# Fitting a helical minibinder to the surface of ModE

The surface this binder covers on ModE, a transcriptional regulator from Bacteroidales, is made of helices, a stretch of strand and nearby loops. It mixes exposed aromatic and aliphatic side chains with positively charged lysines and arginines.

Target sequence: MHRPYKIVSQLEIDKNGGCFLNPRRVELLQLILERGSILAASKELRMSYQQAWAIIKEINTAAPLPVVSRQRGGTHGGGAVLTNFGMKMLERYAAIQQKYAQMLLDLDDDLQELCVF

Starting binder, 88 residues long: SDEAEREARREQYEREAEDLPDQLEGMQDEFRDEFEDLRDRLRDGDGDPDELRREIRDLQKELRRMLAGFARYERNLFRGYAEFLREN

Nothing here is measured in a lab: the structures and the effect of every mutation are computed.

At the start, the binder's first helix sets acidic residues against target K43, R70 and R72, while both helices contribute side chains that cover target L39, Y49 and W53. Each variant is made from the running best and compared with it.

## Acidic residues on both helices

With E62K, the predicted association of this binder with the target seems to deteriorate sharply. Binder E62, in the second helix, lies against target S48 and Y49 and hydrogen-bonds to the Y49 backbone. Lysine cannot accept a hydrogen bond as glutamate does, which may be why no reliable complex emerges.

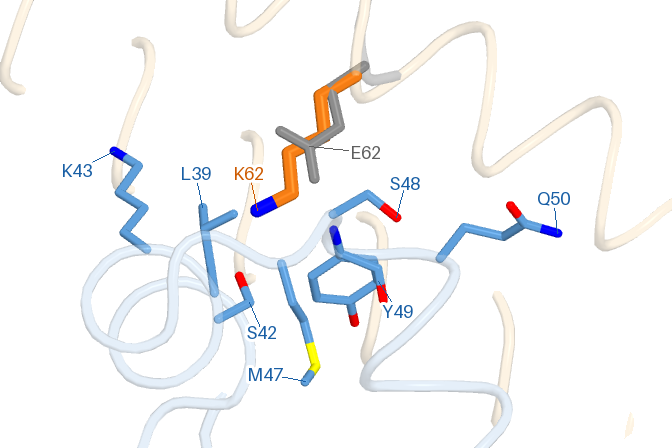
E62K laid onto the earlier pose near target S48, Y49 and Q50, with the old side chain gray, the new one orange and target residues blue. In every panel, a dashed line is a polar contact in that particular model; the text goes by what most predictions agree on, which may be fewer bonds.

The D22P variant, set against the running best, is predicted to be a far weaker binder. Binder D22, in the first helix, forms salt bridges with target R70 and R72; with proline there, the binder's placement becomes uncertain. Besides removing the charge, proline lacks a backbone NH and may distort the helix, especially right after binder P21.

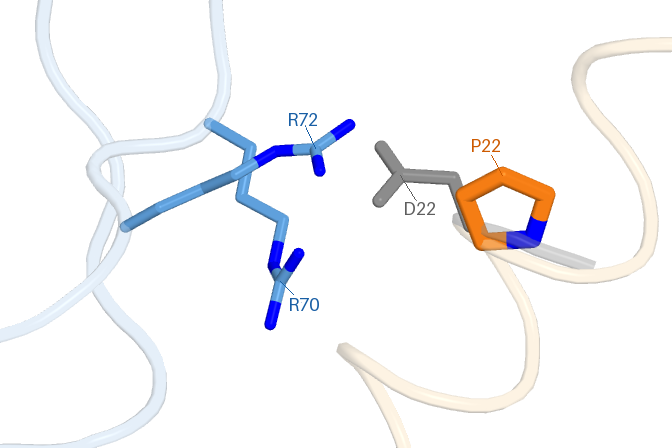
D22P laid onto the earlier pose, with target R70 and R72.

## The outskirts of the interface

Under Q12N and N76D together, predicted affinity for the target goes up. Binder Q12, in the first helix, only grazes target T61, and N12 has no lasting contact. Neither does position 76 in the second helix, before or after. Elsewhere, binder E30 settles against target L39 and Y49 and takes over binder D29's salt bridge to target R70. The mutated sites' own contacts do not explain the gain, and neither mutation can be credited alone. Both join the running best.

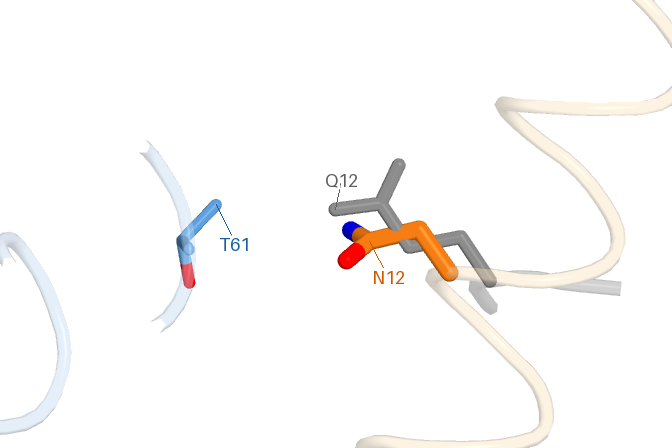
Q12N beside target T61.

## Around target L39, Y49 and W53

What E34L produces, where the target is concerned, is weaker predicted binding. Binder E34, in the first helix, rests on target L39 and pairs with target K43. Leucine might seem a good partner for L39, but it hardly reaches it and cannot form the salt bridge. The binder shifts, and its E30 and F31 stop packing against target Y49, suggesting that the charge pair helps position the helix.

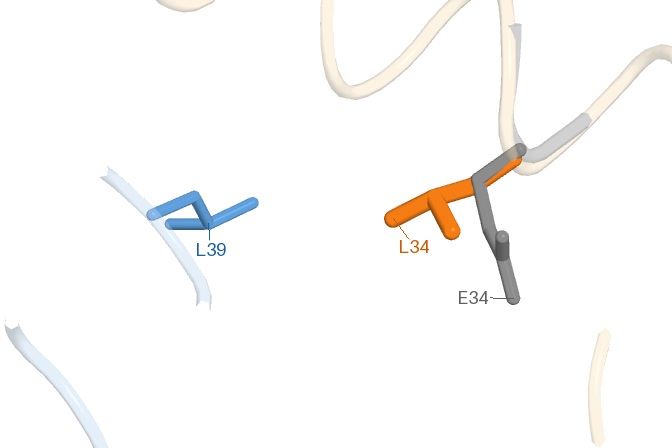
E34L near target L39, with the old binder laid onto the new pose.

With E62A and Y73F, the modelled association seems to deteriorate. In the second helix, alanine gives up binder E62's packing and backbone hydrogen bond with target Y49. Binder F73 still lies on target W53, as the tyrosine does, and also meets target K57. The lost glutamate is the likelier cause, though this variant cannot separate the two.

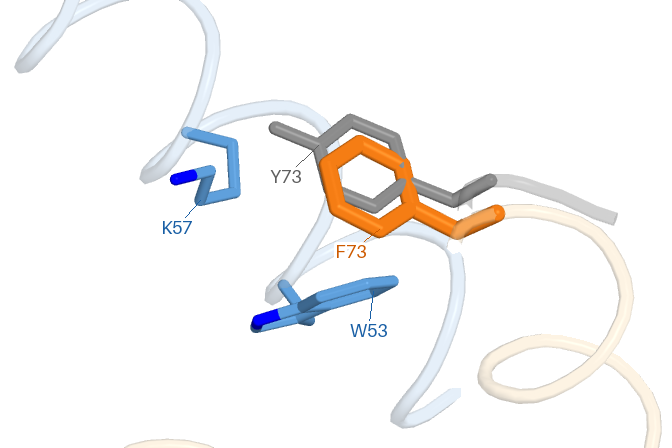
Y73F with target W53 and K57.

The E34K variant is expected to bind far more weakly than the running best. The binder glutamate that touches target L39 and attracts target K43 becomes a positive residue, and no dependable bound arrangement is found. A plausible reading is that removing the attraction, as leucine does, is costly, and turning it into repulsion costs more.

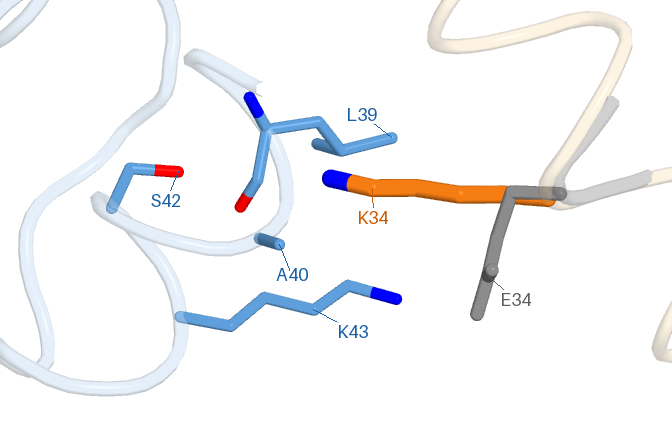
E34K laid onto the earlier pose, with target L39, A40, S42 and K43.

Under M66F, computed affinity holds about steady. Binder M66, in the second helix, leans on target Y49, and phenylalanine extends that contact to target W53. Meanwhile binder E30 loses its packing with Y49 and cedes target R70 to binder D22 and D29. Gains and losses may cancel, and the running best keeps methionine.

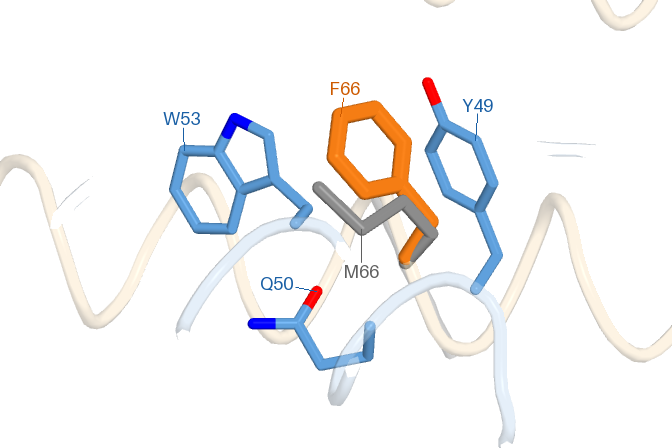
M66F among target Y49, Q50 and W53.

What M27F produces is weaker binding in the prediction. Either side chain at this first-helix position sits against target Y49. With phenylalanine, however, binder E30 loses its hydrogen bond to Y49 and its salt bridge to target R70, while gaining packing against target S37. The rigid ring may crowd a spot that flexible methionine shares more easily.

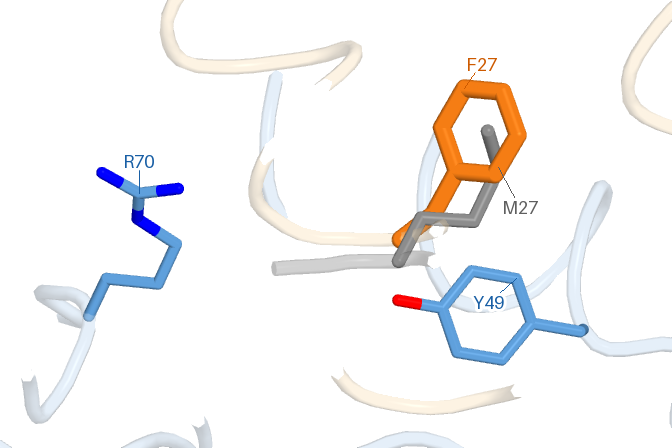
M27F with target Y49 and R70.

With E30L, the computed association seems to deteriorate severely. Binder E30, in the first helix, hydrogen-bonds to target S37, Y49 and the backbone of I38 and L39, nestles among the last three, and pairs with target R70. Leucine could offer packing but none of the polar bonds, probably explaining why the variant cannot be docked with confidence.

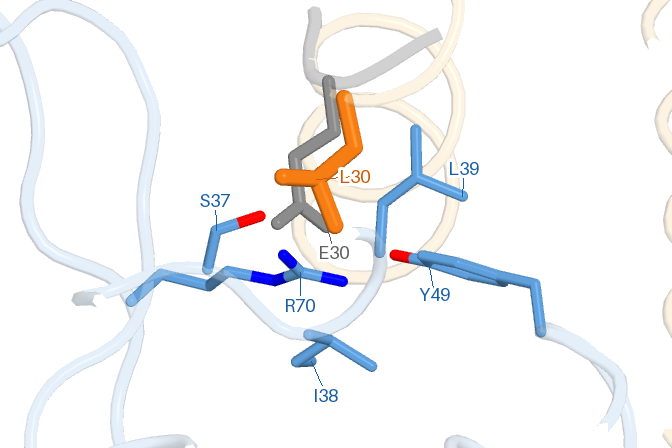
E30L laid onto the earlier pose, with target S37, I38, L39, Y49 and R70.

The variant carrying L59F and M66I, set against the running best, is a far weaker predicted binder. In the second helix, binder L59 brushes target L39 and binder M66 rests on target Y49. Afterward there is no trustworthy pose to inspect. Extra bulk at 59 or a branched side chain at 66 could spoil the fit, but their effects cannot be separated.

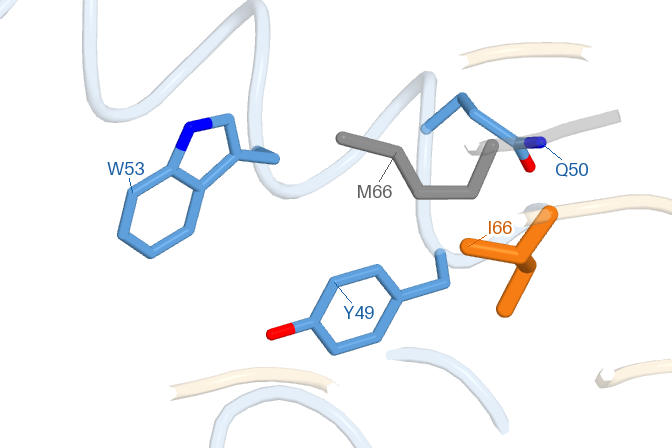
M66I with target Y49, Q50 and W53.

Under F31H and E62N, expected affinity goes down steeply. Binder F31, in the first helix, covers target L39 and Y49, while binder E62 bonds to the Y49 backbone. The variant has no convincing placement. Histidine may be too polar for that patch, and asparagine too short for that bond; either or both could be responsible.

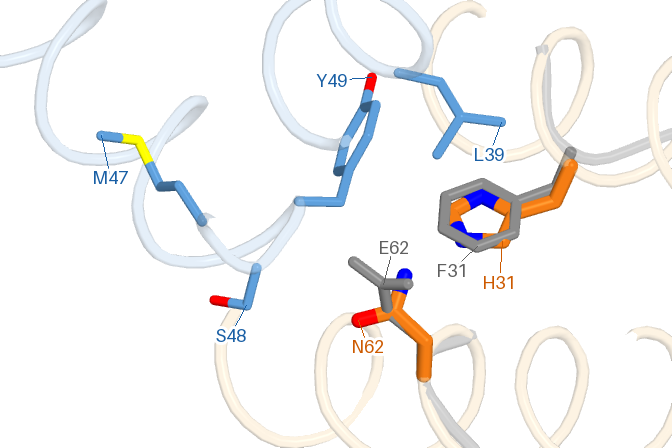
F31H and E62N laid onto the earlier pose, with target L39, M47, S48 and Y49.

## Near target R70 and R72

What P21D produces is essentially unaltered binding, as computed. Neither residue at this first-helix position keeps a contact with the target. Target R70 trades binder E30 for binder D22, E25 and D29, and E30 also lets go of target Y49. The new salt bridges may offset those losses. The mutation is not kept.

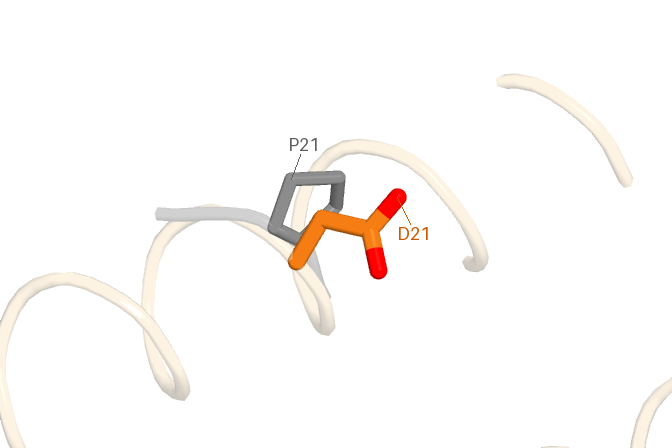
P21D, with no target residue close enough to draw.

With D22E, the predicted association seems to hold. Binder D22 lies against target R72 in a salt bridge, whereas the longer glutamate only skims target R70. That bridge therefore looks dispensable, hinting that proline's earlier penalty comes from the backbone or from losing the charge altogether. Aspartate stays.

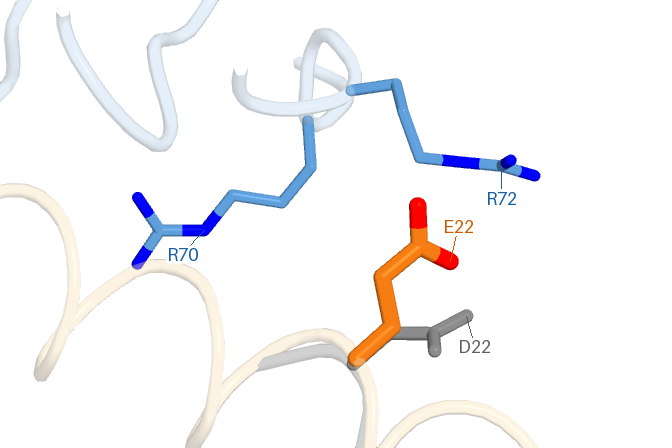
D22E with target R70 and R72.

## Along the target helix bearing Q50, W53 and K57

The G69Y variant, set against the running best, is a stronger predicted binder. Binder G69, in the second helix, has no side chain and scarcely meets target Q50. Tyrosine lies against both Q50 and target W53, and binder Q23 exchanges its hydrogen bond to W53 for packing. The ring probably helps by covering surface that glycine leaves open. G69Y is carried forward.

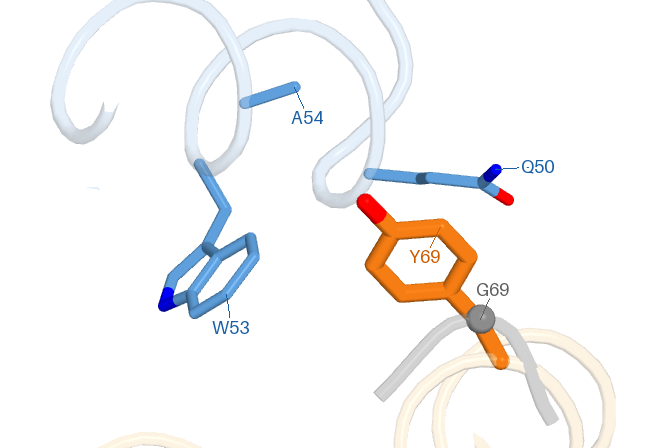
G69Y with target Q50, W53 and A54.

Under Q23D, modelled affinity goes up. Aspartate keeps this first-helix position's contact with target W53 and adds salt bridges to target K57 and R70, which neutral glutamine cannot make. Binder E16 loses its bridge to K57, and binder D22 and D29 lose theirs to R70, but binder E30 regains its bonds to target Y49 and R70. A negative charge within reach of both basic residues seems to suit this spot, and the variant becomes the running best.

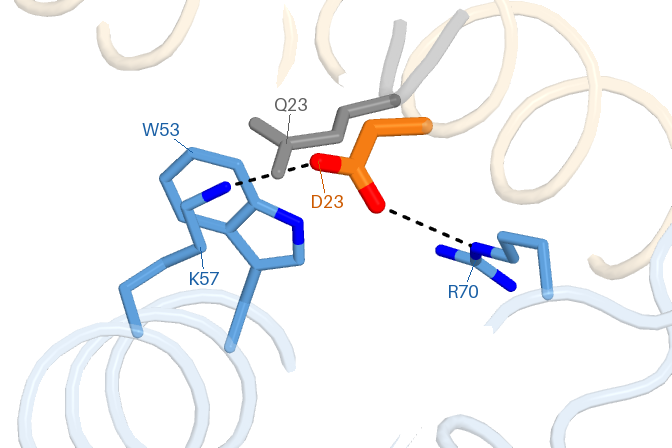
Q23D with target W53, K57 and R70.

## The target loop at H76

What D33H produces is about the same predicted binding. Binder D33, in the first helix, touches and hydrogen-bonds to target H76, while histidine makes only glancing contact. This bond to the loop apparently contributes little, and the mutation is not kept.

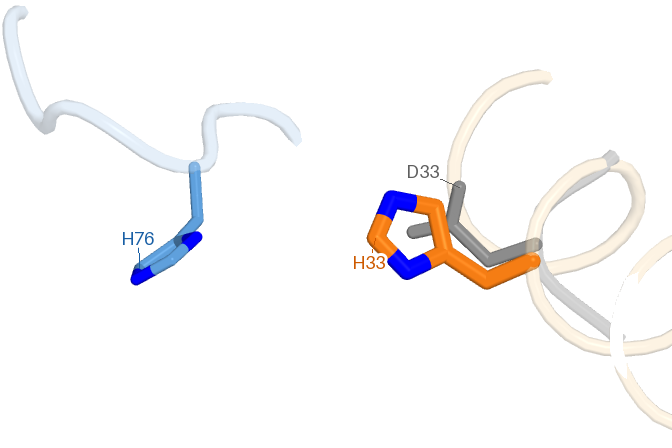
D33H beside target H76.

## The whole interface

The overall best design carries Q12N, Q23D, G69Y and N76D. It is predicted to bind far better than the start, with a confidently modelled interface.

Final sequence: SDEAEREARRENYEREAEDLPDDLEGMQDEFRDEFEDLRDRLRDGDGDPDELRREIRDLQKELRRMLAYFARYERDLFRGYAEFLREN

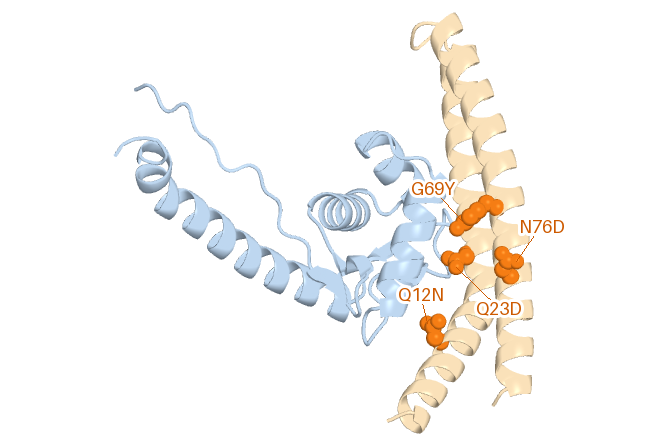
The final complex, with the target pale blue, the binder pale orange and the side chains that differ from the start as orange spheres.

The predictions favor a binder that covers target L39, Y49 and W53 with hydrophobic side chains and surrounds them with well-placed acids. Binder M27, F31, L59, M66, Y69, F70 and Y73 provide the cover. Shape matters as well as greasiness: tyrosine beats glycine at 69, and phenylalanine is tolerated at 66, but methionine beats it at 27.

Among the binder's acids, the predictions favor glutamate at 30 and 62, where it reaches the target's backbone, and aspartate at 23, between target K57 and R70. They also favor glutamate at 34, although the final model retains only its contact with target L39. Binder positions 21, 22 and 33 tolerate aspartate, glutamate and histidine respectively.

The predictions argue against lysine at binder position 34 or 62, leucine at 30 or 34, and proline at 22. They also disfavor the pairs E62A with Y73F, L59F with M66I, and F31H with E62N, without showing which member of each is to blame.